Substitutions in a minibinder against GrpE

The target was protein GrpE from Actinomycetes.

Target sequence: MDNLRKRYARELDRERAAERSRVAGAWLPVVDNLERAIGHAGDRSDAVIEGVRSILENALQVLEQLGFPRDAEAGVPFDPGRHEVVSVVDHPDSAPGTVLEVLRPGYGEGSRQLRPAAVVVSRRGE

Starting binder sequence: MEEEEEEISNEELIKIFEDFYKLIKERFRVIREQGLSPDQLRKMVKNFLRFLRAFAETRPLDPEAEEKFRRIYSDLEELLEEIESE

The two are predicted to dock like this:
């Protein structure tokens, strides 16, 4: 009896976590498009762009609360658990294997990663 | 200065907003039950309403887009009332 209840509870928790991941994953293309829209506006701001900024900020907070924080950190060592390399470039001012630029942010961490950050890294020496 | 900037079009902004609205509406139960406080849901709906008002007041809308915005605005007001009544 007690073991059956514990197993059922774990199965329900896994199902709920899977639902959160599916919902959050569906948001990522929209969040990416919201960030692109803001990027095109540059420093200009009107009421519509301010509305887009508010929607984006709220969406990022929701993703964090669901367990999927944004990862856009540059200047760190490449980590295959966090990053997906898109390009390798020569950059003598950085240590080899450094994340130089984040082309697309990652979301989530550890076992709950929705997607890795897509990054440019400095070339390792020969 | 004329338009040489790569600016996202009004049509693209409308599409992005529609996609997000549909995702929230289709998944509202999951979002509410498993992730968000009522306050965060309320803020999200209010931000959508603010966007729709700002767009309608300051940007051109063709008749098809205007009808979509009117319908979405009404649906969001109903959703806000649901959140506040619970």
């Amino acid at each position: 009896m007690d073991n059956l209840r514990k197993r059922y509870a774990r199965e329900l928790d896994r199902e709920r976590a899977a639902e959160r991941s599916r919902v959050a994953g569906a948001w990522l293309p929209v969040v990416d498009n919201l960030e692109r829209a803001i990027g095109h506006a540059g420093d200009r701001s009107d009421a519509v762009i301010e509305g887009v900024r508010s929607i984006l900020e709220n969406a990022l907070q929701v993703l964090e609360q669901l367990g999927f924080p944004r990862d856009a950190e540059a200047g760190v060592p490449f980590d295959p658990g966090r990053h997906e390399v898109v390009s390798v470039v020569d950059h003598p001012d950085s240590a080899p294997g450094t994340v130089l630029e984040v082309l697309r942010p990652g979301y989530g961490e550890g076992s709950r990663q929705l997607r890795p950050a897509a990054v440019v890294v400095s070339r390792r020496g020969e | 200065m004329e338009e040489e900037e790569e600016e996202i079009s009004n049509e693209e902004l409308i599409k992005i907003f529609e996609d997000f609205y549909k995702l929230i509406k289709e998944r509202f139960r999951v979002i509410r039950e498993q992730g968000l406080s009522p306050d965060q849901l309320r803020k999200m709906v209010k931000n959508f309403l603010r966007f729709l008002r700002a767009f309608a007041e300051t940007r051109p809308l063709d008749p098809e887009a205007e009808e979509k915005f009117r319908r979405i605005y009404s649906d969001l007001e109903e959703l806000l009332e649901e959140i506040e009544s619970e």

All structures and binding effects described here were predicted by computation, and none was measured.

The first variant changed the binder's E to S at position 5 and L to V at position 23, and it scored above the starting design. Neither residue at loop position 5 held a steady contact, while V23, in helix 1, kept the leucine's packing against target A26 and W27. Binder F17 and I24 gained hydrophobic contacts as F20 and M44 lost some. The smaller side chain may have let the helix settle differently, but neither substitution was tested alone. This variant became the parent.

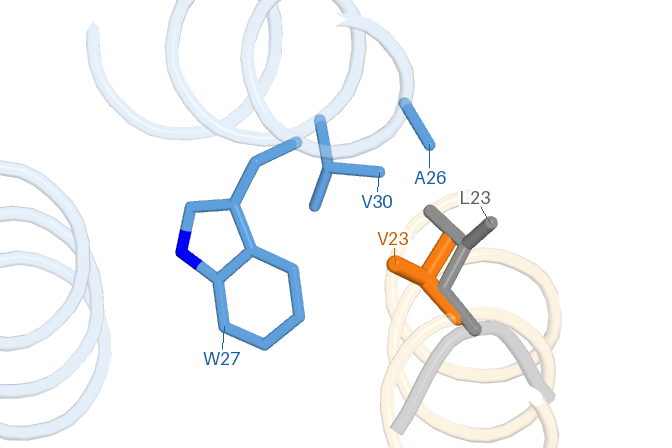
L to V at position 23 beside target A26, W27 and V30, with the old side chain gray, the new one orange and the target's residues blue. Only one of the repeated predictions is pictured each time, with dashes for its possible hydrogen bonds; the text follows the consensus of the predictions, so the two can differ.

Substituting V to F at position 30, in helix 1, was computed to be unfavorable. The ring added target R20 to the valine's contacts with E19 and V23, but binder Q34 lost its packing on target R16 and its hydrogen bond to E19. In this parent, the extra contact may not have repaid that disturbance.

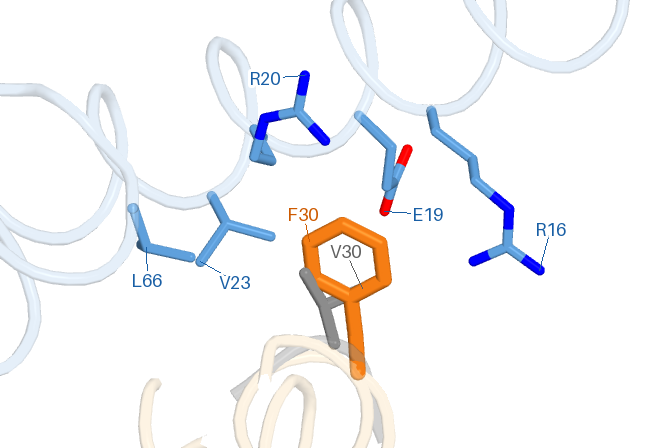
V to F at position 30, with target E19, R20 and V23.

With F to H at position 20 and F to W at position 55, predicted affinity decreased sharply. The variant could not be placed reliably on the target. In the parent, F20 in helix 1 lay against target W27, V30, I55 and A59, and F55 in helix 2 against V48. A polar histidine may have suited that hydrophobic patch poorly, or tryptophan may have been too bulky.

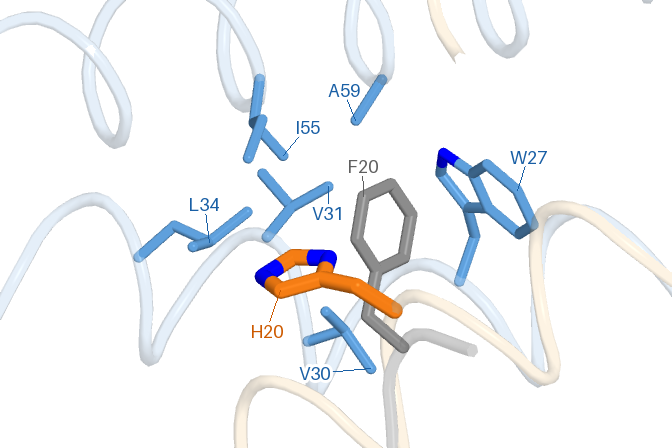
F to H at position 20, laid onto the parent's pose, with target W27, V30, I55 and A59.

A variant with S to N at position 5 and I to S at position 16 scored below the parent. N5 only grazed target R36. In helix 1, S16 formed a hydrogen bond to target N33 in place of the isoleucine's packing on N33 and L34. Binder I24 also left target W27, and binder R27 came near the like-charged target R22, so no single cause stood out.

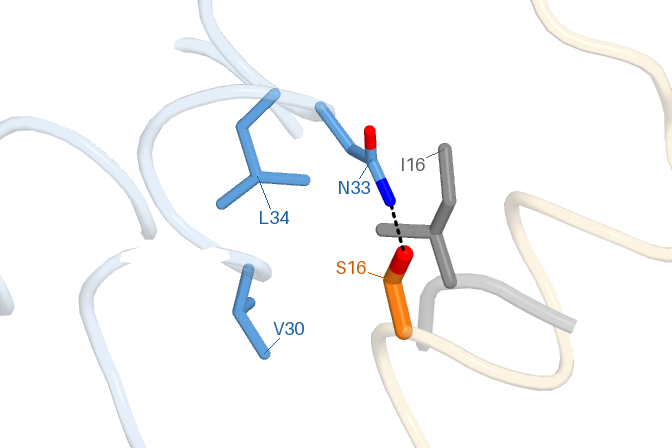
I to S at position 16, with target V30, N33 and L34.

Changing R to T at position 27, in helix 1, was predicted to be strongly beneficial. The arginine had packed on target V23, whereas the threonine formed a hydrogen bond to target W27. The pose shifted: binder E26 gained a salt bridge to target R22, Q34 a hydrogen bond to the backbone of target R16, and the S37 backbone one to target Q65, while I8 and I16 lost packing. A short, uncharged hydroxyl side chain probably fitted better between the hydrophobic W27 and the positive R22. This variant became the parent.

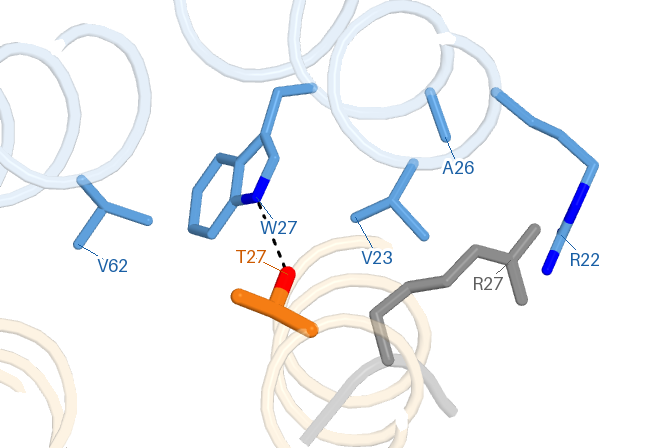
R to T at position 27, with target R22, V23 and W27.

In this background, V to F at position 30 was predicted to be neutral. Valine had touched only target V23, and phenylalanine also reached E19, R20 and L66. However, binder Q34 lost its hydrogen bonds to target R16 and R20, which may have offset the added packing.

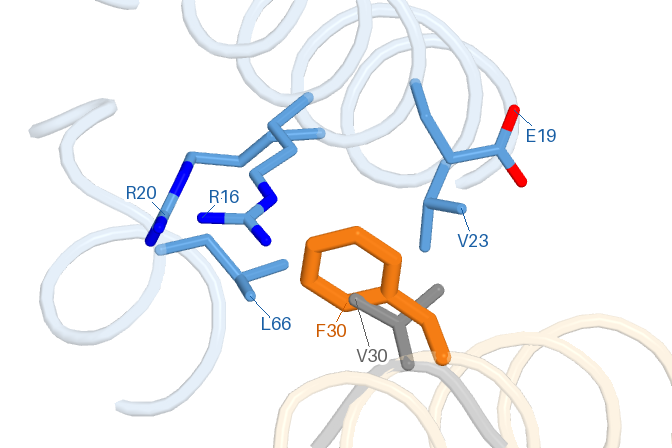
V to F at position 30, with target E19, R20, V23 and L66.

Predicted affinity decreased on substituting Q to Y at position 34, in helix 1. Tyrosine kept the packing on target R16 and R20 and the hydrogen bond to the R16 backbone, but lost the one to R20. A rigid ring may have fitted these arginines less well than a flexible polar side chain.

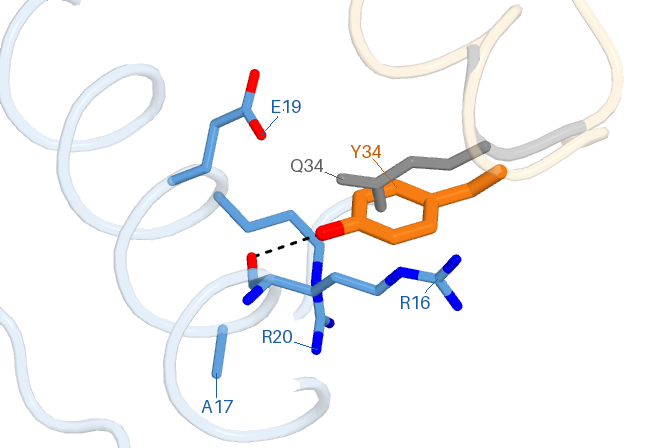
Q to Y at position 34, with target R16 and R20.

The variant with K to L at position 43, in helix 2, scored level with the parent. Both side chains only brushed target N58, so a hydrophobic residue apparently had little to gain there.

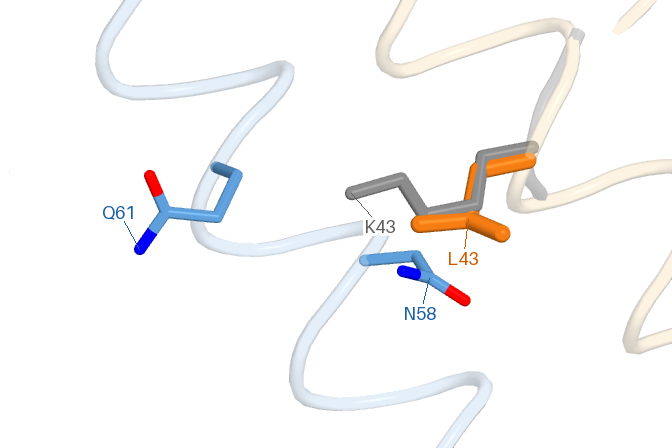
K to L at position 43, with target N58 and Q61.

Combining L to F at position 36 with F to A at position 51 left predicted affinity about the same. In the loop, F36 packed on target R20, Q65 and L66, which leucine had only skimmed. In helix 2, A51 kept target G51 but gave up V52 and I55. The gain at one site may have masked a loss at the other.

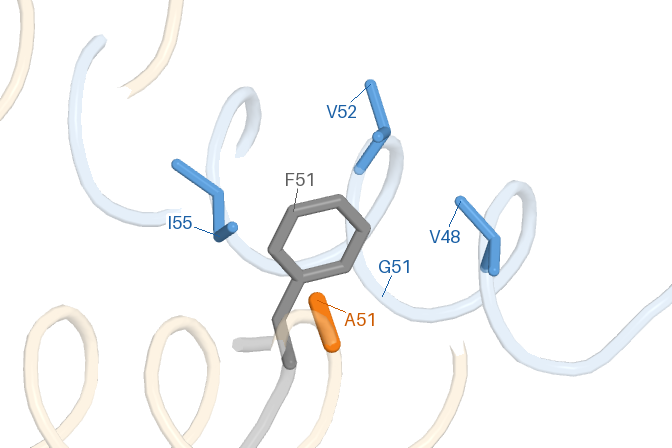
F to A at position 51, with target G51, V52 and I55.

Reversing a charge in helix 1, R to D at position 29, was computed to be neutral. Arginine had formed a salt bridge with target E19 while lying near the positive R22, and aspartate made no lasting contact. Attraction and repulsion had perhaps roughly cancelled.

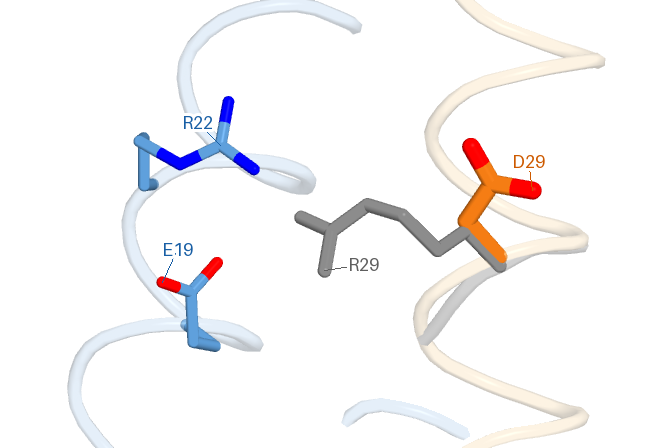
R to D at position 29, with target E19 and R22.

The pair I to V at position 16 and K to R at position 43 scored alongside the parent. V16 lost the isoleucine's faint contact with target N33, and R43 stayed at the fringe of target N58. Both were conservative substitutions at positions with little contact in this pose.

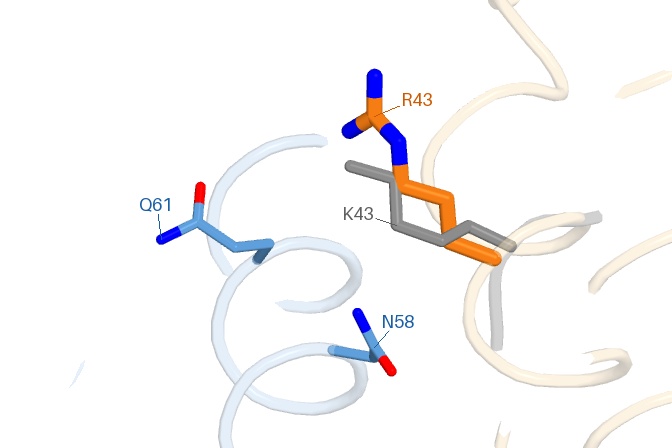
K to R at position 43, with target N58 and Q61.

Substituting V to K at position 30 made no clear difference to the score. Lysine kept the packing on target V23 and formed a salt bridge to E19, but its positive charge also lay near R22, which may have cancelled the benefit.

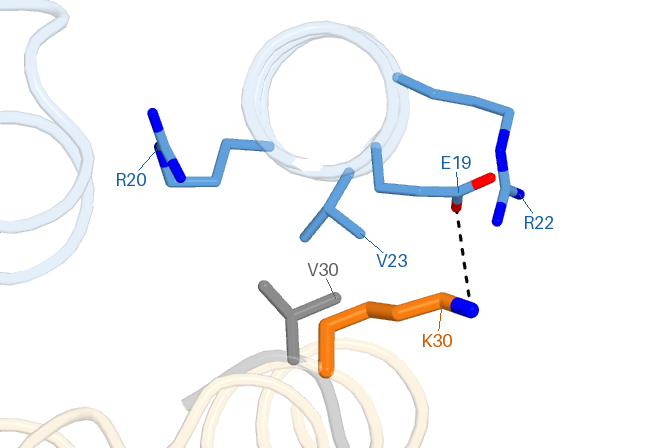
V to K at position 30, with target E19, R22 and V23.

Predicted affinity increased with Q to K at position 40 and F to L at position 51, both in helix 2. K40 packed on target Q61 as glutamine had. L51 kept the ring's contacts with target G51, V52 and I55 and added V48, while binder I8 and I16 regained packing around target N33, L34 and A37. Leucine may have nestled better into the hollow left by the glycine, although its effect was not separated from that of K40. This variant became the parent.

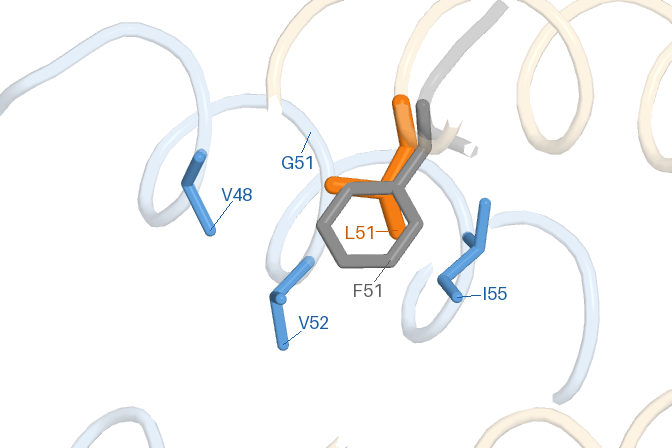
F to L at position 51, with target V48, G51, V52 and I55.

Together, V to F at position 30 and L to E at position 36 were predicted to be neutral. F30 again spread from target V23 to E19, R20 and L66. E36 replaced glancing contacts with a salt bridge to target R20 and a hydrogen bond to Q65. Binder Q34 lost its hydrogen bonds to both target arginines, so one polar network seemed to replace another.

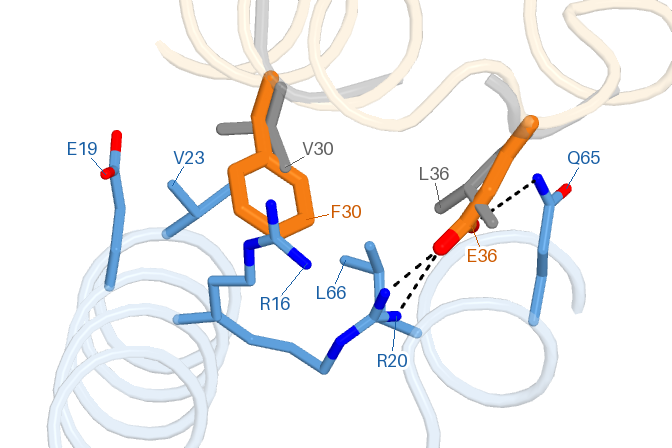
V to F at position 30 and L to E at position 36, with target R20, V23, Q65 and L66.

A variant carrying I to S at position 24 and Q to E at position 34 roughly matched the parent's score. In helix 1, S24 retained little of the isoleucine's packing on target W27. E34 still lay against target R16 and R20 but exchanged the glutamine's hydrogen bonds for a salt bridge to R20. An acid suited this basic patch chemically, though the pair showed no net gain.

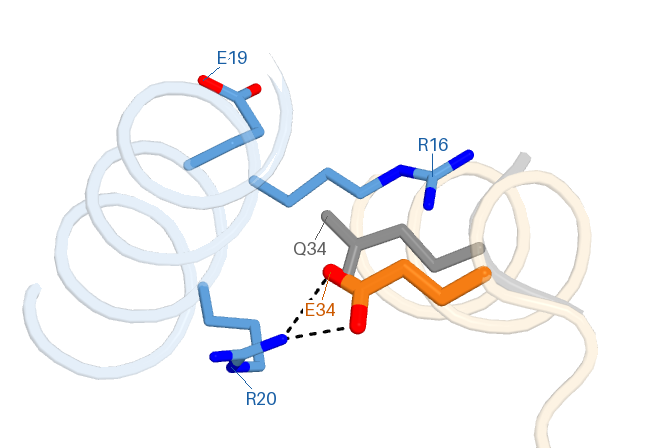
Q to E at position 34, with target R16 and R20.

Pairing V to F at position 30 with Q to E at position 34 was computed to be neither favorable nor unfavorable. F30 made the same broad contacts as before, while E34 left target R20 and formed a salt bridge with R16. The glutamate could apparently pair with either arginine.

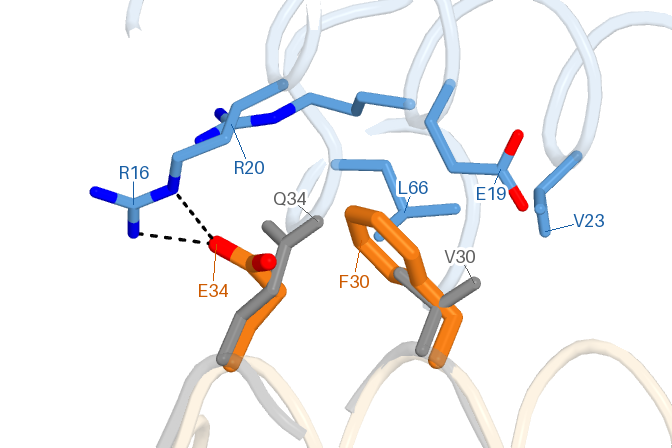
V to F at position 30 and Q to E at position 34, with target R16, E19, R20 and V23.

Predicted affinity held steady after L to Y at position 13, in helix 1. Leucine had grazed target A37, and the longer tyrosine packed on V48 instead. Binder I16 lost its contact with target L34, possibly balancing the gain.

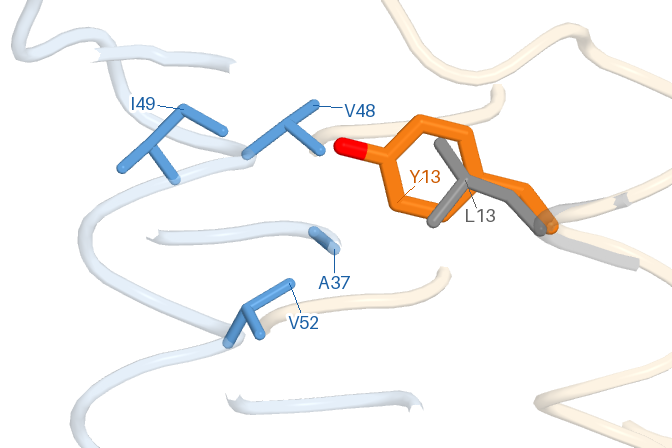
L to Y at position 13, with target A37 and V48.

The substitutions I to L at position 31 and R to E at position 70 were predicted to be neutral. In helix 1, L31 lightly touched target L66 as well as the Q65 that isoleucine had brushed. Position 70, in helix 3, had no persistent target contact with either charge.

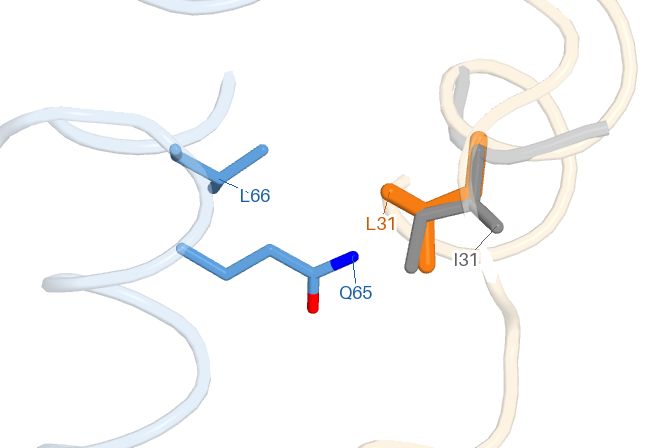
I to L at position 31, with target Q65 and L66.

With L to E at position 36 and M to A at position 44, the variant scored about the same as the parent. E36 only skimmed target Q65 this time, with no salt bridge. In helix 2, methionine had packed on target W27, N58, A59 and V62, and alanine kept only N58. Binder L41 picked up target V62, but the contacts did not fully explain why so much lost packing was tolerated.

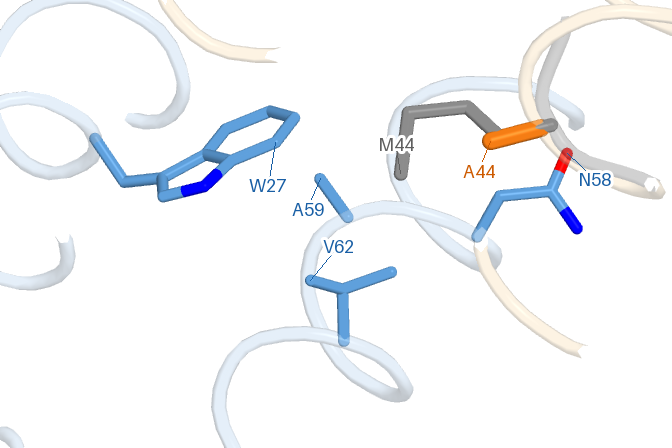
M to A at position 44, with target W27, N58, A59 and V62.

The best design overall carried E to S at position 5, L to V at position 23, R to T at position 27, Q to K at position 40 and F to L at position 51. It scored far above the starting design, and its interface was predicted with confidence.

Final binder sequence: MEEESEEISNEELIKIFEDFYKVIKETFRVIREQGLSPDKLRKMVKNFLRLLRAFAETRPLDPEAEEKFRRIYSDLEELLEEIESE

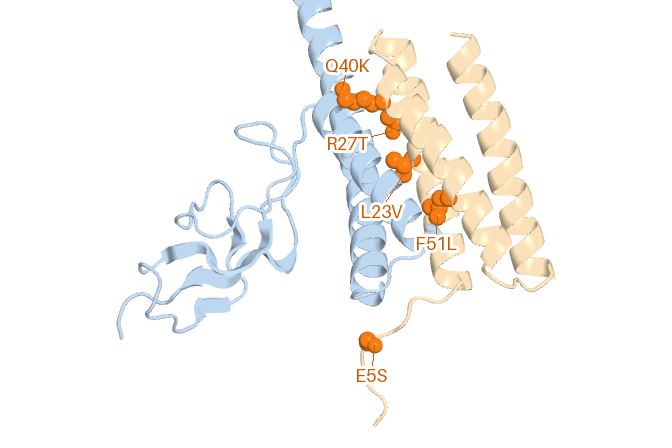
The final complex, with the target pale blue, the binder pale orange and the side chains that differ from the start as orange spheres.

The predictions favored a binder that covered the target's hydrophobic helical surface with nonpolar side chains. Binder F20 lay on target W27, V30, L34 and I55, binder V23 on A26 and W27, and binder L51 on V48, G51, V52 and I55, supported by binder I16, F48 and F55. The clearest single gain came from a small hydroxyl side chain at binder position 27, where threonine formed a hydrogen bond to target W27. At position 34, glutamine or glutamate suited target R16 and R20.

The predictions argued against arginine at binder position 27 and tyrosine at 34. They also disfavored histidine at 20 with tryptophan at 55, and asparagine at 5 with serine at 16, each tested only as a pair. Phenylalanine at 30 added contacts without ever improving the score, and placing a charge near the opposed target residues E19 and R22 brought no predicted benefit at positions 29 or 30. Binder positions 13, 31, 36, 43, 44 and 70 tolerated the substitutions tried, with no computed gain.